# Mutating a minibinder against a Bacteroidales AraC family regulator

The target is an AraC family transcriptional regulator from Bacteroidales.

Target sequence: MKKIAIIVVGIISLWGCSQPKNDTTMNTQELQLTQEWDKVFPQSDKVRFYDRQFITREEINHATVQRFESLLDDYLTQKAETDGIPTVAYFAEQCNLSAGYFGELVKVETGRTAQDFIADRIVRRAKELLNSQTLSIAQVADRLGFGYPQHFVRFFKRKTGMTPTEYRAA

Starting minibinder: HHHHHDDDEIIEILIIISEILDYLQKIIEIILENFSDKLSEEEKKELEEIMIILLRALHKIDKYIRKNKQ

Modelled complex:
């Protein structure tokens, strides 16, 4: 609690230092130069600064989502059979983010929760494996990292409305 | 019409707020990355929750600015 308050105060102090400087930064009434500076910089310059920050944020967030998608696709083909069903926490760690922040970032950028995104990609991969006709249902479940075939059958039916066997016959 | 002057003033304020939130988010990232061993688990959780709040706030501010800038 006290450490967080010190951090917030430090941030406010750093903001004061980013203005045109005199080290008498204490006196907010001495911001007459700042008021004159605002008259020199029209509103369009403030919007341009915002646009740059917005673009930078969007580029970072978009790159994170693209990395998540790539890691997820690779996981489902390379790791799921041995390591099991992937978790949001795993991909958050791979992206150097906390699970909570990562989940929120995916939600704001894609409109879906990270868990739903993962589930939809598992379904997509399951359909690919089922369409090949070369694997039994139990082998498809194993390939996707389900511990038991019945867990895969319930998952697939919940997501698609039909069992894997029904999907394959259609 | 007369609302566009109020809208411009609101947008300027929101731009300033977004800059503050953006810097705050970066500073908290630095603290979590470099000073995690000096924080309790409760303090880390509180900072991570603040990070999530900042992300949501920036998203809402961006949505408003982009809608009213066009």

All structures and effects on binding described here came from computational prediction, not from measurements at the bench.

## 1. M51A

Predicted affinity decreased sharply with M51A. In the starting design, M51 in the binder's second helix lay against the target's Y101, whereas the alanine candidate could not be placed on the target with confidence. Methionine offers an aromatic ring a long, pliable, nonpolar surface, and a lone methyl group probably could not reach far enough to replace it.

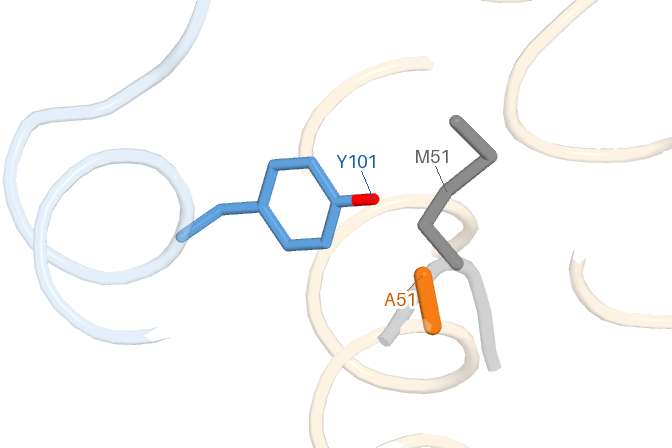
Binder mutation M51A beside target Y101, with the old side chain in gray, the new one in orange and target residues in blue. Only one of the repeated predictions is pictured each time, with dashes for its possible hydrogen bonds; the text counts only contacts that most of the models share.

## 2. E48T

E48T was predicted to be strongly deleterious. The glutamate, also in the second helix, had rested against S98 in a target loop, and with threonine no reliable binding arrangement emerged. Threonine is uncharged, branches close to the backbone and is less comfortable in a helix, and any of these properties might have been responsible.

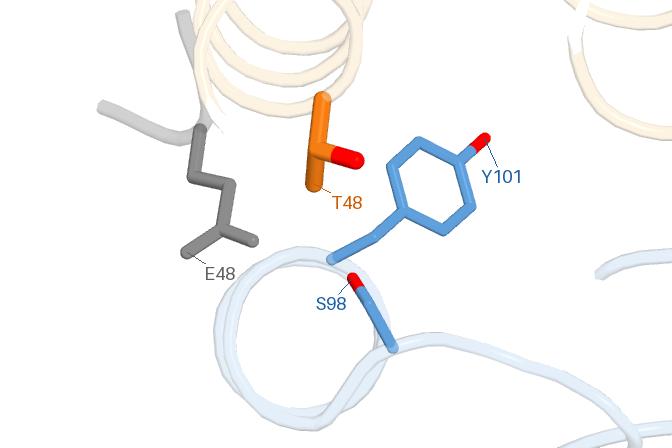
Binder mutation E48T with target S98 and Y101.

## 3. K69R

K69R left predicted affinity essentially unchanged. Near the end of the second helix, the lysine had leaned on the target's V47 and formed a salt bridge with its D51. Arginine preserved the positive charge and the bridge but gave up the V47 contact, at no evident cost. The starting design remained the incumbent.

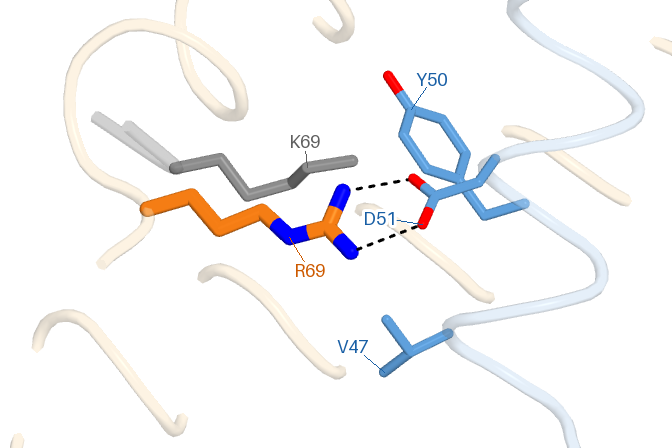
Binder mutation K69R with target V47, Y50 and D51.

## 4. I31V

I31V was predicted to be neutral and was not kept. This isoleucine in the binder's first helix only grazed the target's I7, and the smaller valine found no consistent partner. The binder's E12 also lost its packing against target Q43, so neither contact appeared to contribute much.

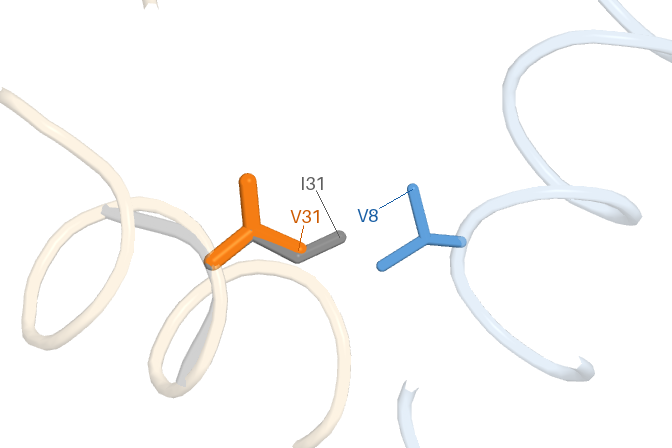
Binder mutation I31V near target V8, with the old binder superposed on the new pose.

## 5. M51R

The M51R candidate ranked far worse than the incumbent. As with alanine, replacing the methionine that lay on target Y101 left the complex without a trustworthy pose. Arginine has ample length, so reach alone was evidently insufficient. Together, the two substitutions suggested that this site needed a side chain both sizeable and nonpolar.

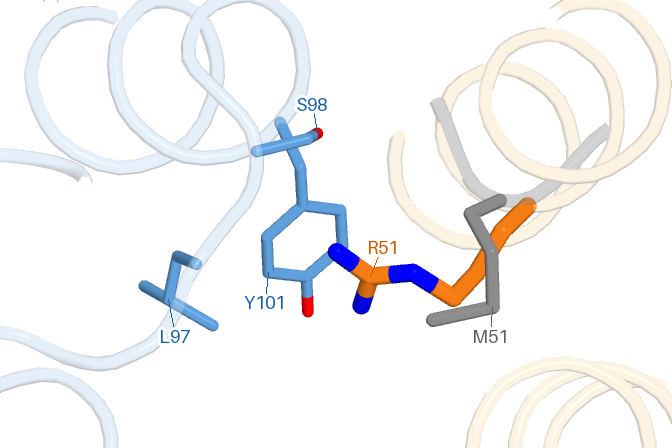
Binder mutation M51R with target L97, S98 and Y101, the variant superposed on the earlier design's pose.

## 6. K69N

With K69N, the candidate ranked about level with the incumbent. The short, neutral asparagine kept neither the lysine's packing on target V47 nor its salt bridge to target D51, and made no lasting contact of its own. The bridge therefore seemed dispensable, as ion pairs can be where water competes for both partners.

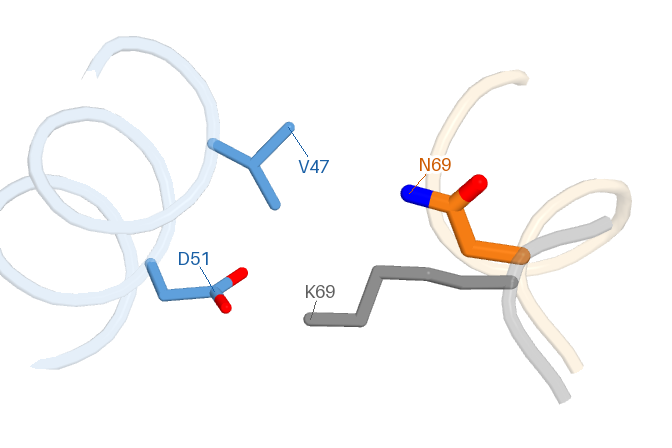
Binder mutation K69N with target V47 and D51.

## 7. E19K

The charge reversal E19K had no clear effect on predicted affinity. The glutamate, midway along the first helix, had only brushed the target's W15, F49 and Q53. Lysine packed against target F41 and F49, whose rings suit its long aliphatic stem, but the binder shifted and its E12 stopped packing on target Q43. The rearrangement brought no net advantage, and the glutamate stayed.

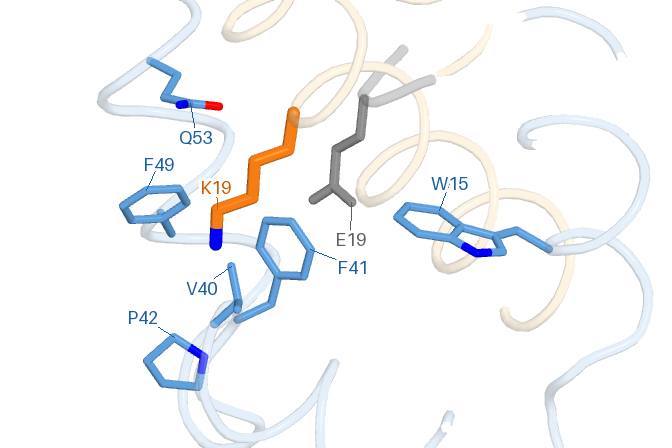
Binder mutation E19K with target W15, V40, F41, P42, F49 and Q53.

## 8. D8R

Another charge reversal, D8R, was predicted to be neutral. Neither aspartate nor arginine engaged the target steadily from this position early in the first helix. Although the pose moved, the charge here seemed to matter little, as would be expected of a side chain without a partner.

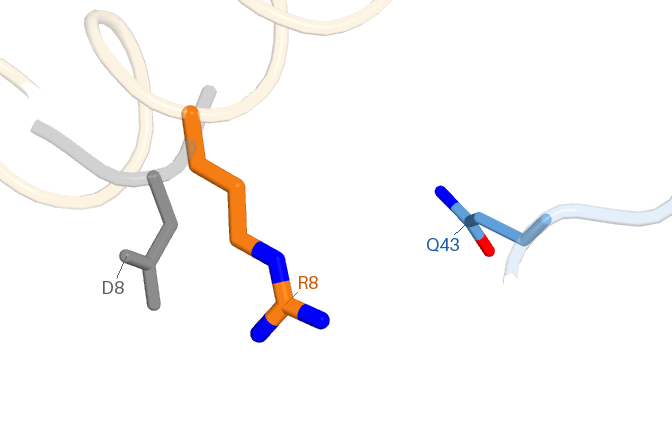
Binder mutation D8R near target Q43.

## 9. I27T

I27T ranked neither better nor worse. In the incumbent, this first-helix isoleucine made a hydrophobic contact with the target's I11. The smaller, more polar threonine had no stable contact, while the binder's I50 picked up one with target I4. The new contact might have offset the loss, or both might simply have been minor.

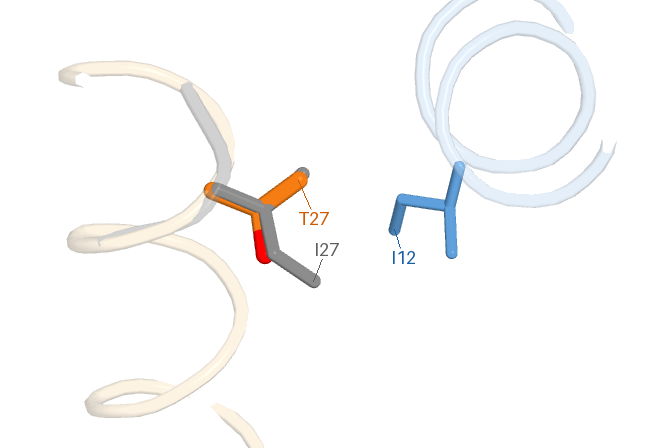
Binder mutation I27T near target I12, with the old binder superposed on the new pose.

## 10. I27V

Predicted affinity was also about the same with I27V. Valine retained the branched, nonpolar character of isoleucine but no longer held on to target I11. The pose shifted, and binder E12 lost its packing on target Q43. With both threonine and valine tolerated, the I11 contact looked unimportant, and the incumbent stood.

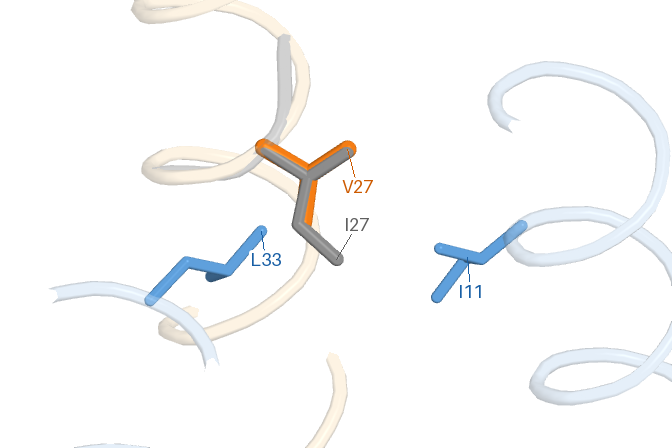
Binder mutation I27V with target I11 and L33, the old binder superposed on the new pose.

## 11. K69Y

K69Y was comparable to the incumbent by the score. Tyrosine maintained the packing on target V47 but, lacking a charge, could not form the salt bridge to target D51. In the shifted pose, the binder's R66 paired with that aspartate instead. Arginine, asparagine and tyrosine had all proved acceptable at position 69, suggesting that the target asked little of it.

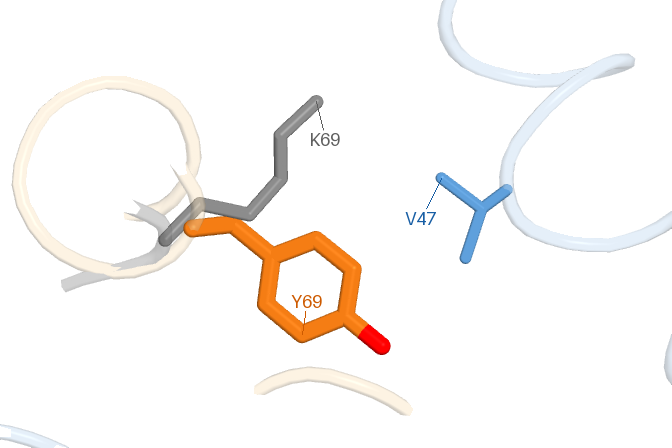
Binder mutation K69Y beside target V47, with the old binder superposed on the new pose.

## 12. E12D

E12D was expected neither to enhance nor to reduce affinity. From the first helix, the glutamate had packed on the target's Q43 and formed a salt bridge with its K46. Aspartate, shorter by one methylene, lost the bridge and only skimmed Q43. Here was another ion pair that the complex could apparently do without.

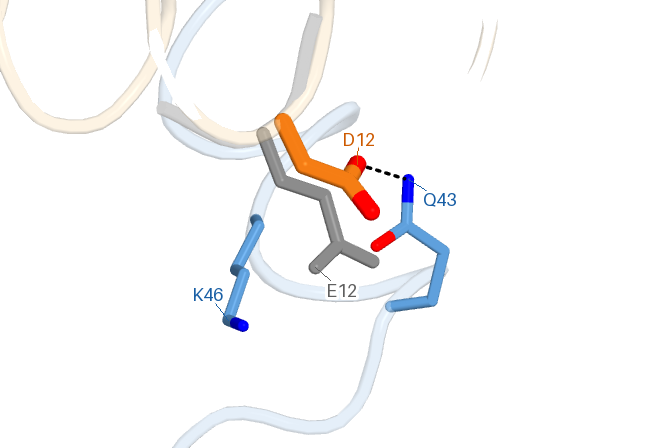
Binder mutation E12D with target Q43 and K46.

## 13. I65F

The I65F candidate was inferior by the score. Both isoleucine and phenylalanine packed against the target's Y50 from late in the second helix, but with phenylalanine the pose shifted and the neighboring binder residue R66 lost its contact with target F54. An aromatic partner can suit a tyrosine, yet this rigid, bulkier ring probably disturbed the fit around it.

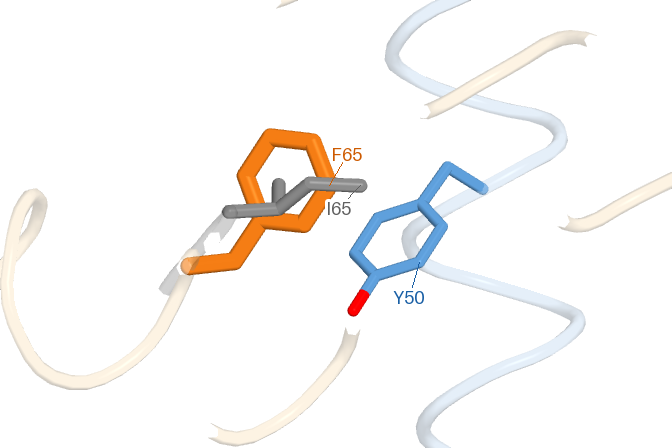
Binder mutation I65F beside target Y50, with the old binder superposed on the new pose.

## 14. I31L

I31L made no appreciable difference to predicted affinity. Leucine moved the side-chain branch outward, the pose changed, and the isoleucine's faint contact with target I7 gave way to nothing persistent. Like the valine result, this implied that position 31 lay outside the working interface. The starting design was still the incumbent.

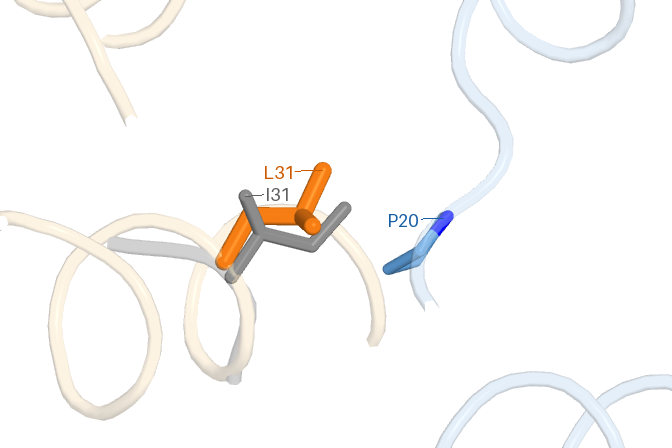
Binder mutation I31L near target P20, with the old binder superposed on the new pose.

## 15. E48D

Predicted affinity increased with E48D, and this candidate became the incumbent. Where glutamate had merely packed against the target's S98, aspartate formed a hydrogen bond with it. The binder also shifted, bringing its I20 against target I12.

The shorter side chain plausibly held its carboxylate at a better distance from the serine, with less flexibility to surrender on binding. Since threonine had fared so poorly, shortening alone was unlikely to be the explanation, and the site appeared to favor a well-placed acid.

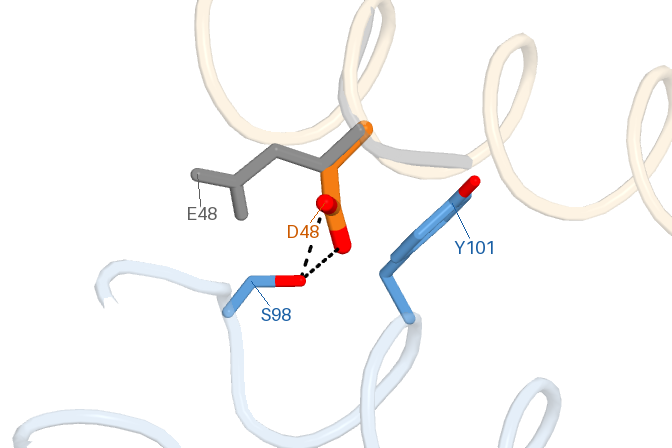
Binder mutation E48D with target S98 and Y101, the old binder superposed on the new pose.

## 16. S18A

Added to the E48D incumbent, S18A was predicted to be beneficial and was retained. The serine in the first helix had made only glancing contact with the target's Y50, whereas alanine packed against it. Removing the hydroxyl probably spared the cost of burying a polar group beside the ring, and alanine also favors helix formation.

The pose adjusted again. The binder's E19 now packed on target Y50, hydrogen-bonded to that residue's backbone, and made a backbone hydrogen bond with target Q53. Meanwhile, binder I15 left target V47, and binder I20 lost its recent contact with target I12. The gain may therefore have reflected the reseated helix as much as the alanine itself.

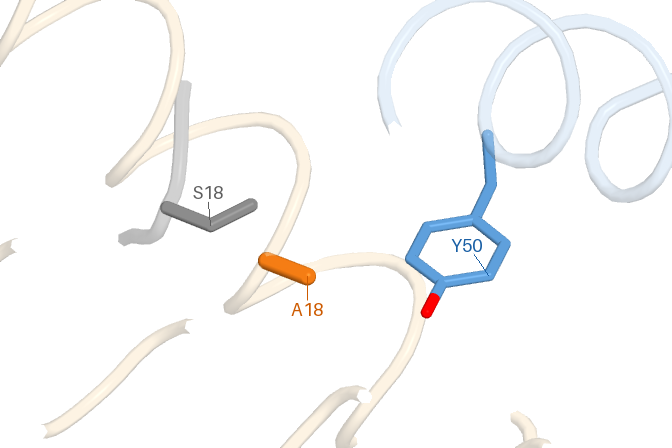
Binder mutation S18A beside target Y50.

## The final design

The best design carried S18A and E48D. It ranked far better than the starting minibinder, and its interface was predicted with confidence.

Final sequence: HHHHHDDDEIIEILIIIAEILDYLQKIIEIILENFSDKLSEEEKKELDEIMIILLRALHKIDKYIRKNKQ

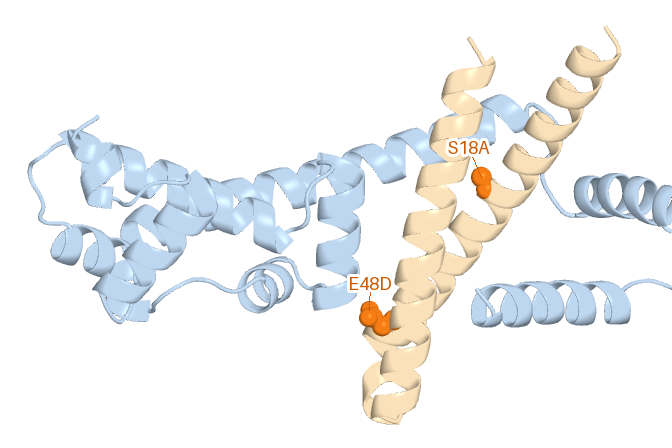
The whole final complex, with the target in pale blue, the binder in pale orange and the side chains that differ from the start as orange spheres.

## What this target wants from a binder

The predictions favored careful side-chain matching in two regions. Around the target's S98 and Y101, they preferred a short acid at binder position 48 to accept a hydrogen bond, and the long, nonpolar methionine at 51 to cover the ring. Around the target's Y50, they preferred a small nonpolar residue at binder position 18 and isoleucine over phenylalanine at 65.

Other contacts filled out the modelled interface, although their importance was not tested by mutation. The binder's I52 and L55 packed on target Y101 and E104, while its Q25 hydrogen-bonded to Y101 and its R56 paired with E104. Binder D22 and D62 both formed salt bridges with target R57, with D62 also hydrogen-bonding to Y50 but lying close to the like-charged target E58. Along the first helix, binder I15 met target Y50, binder I16 and I20 met target W37, and binder Y23 met target F41 and F49.

Binder positions 8, 12, 27, 31 and 69 tolerated every substitution tried, even where a salt bridge disappeared. Lysine was neutral at 19, but that test preceded the glutamate's closer engagement with the target. The changes to avoid, according to the predictions, were alanine or arginine at 51, threonine at 48 and, less severely, phenylalanine at 65.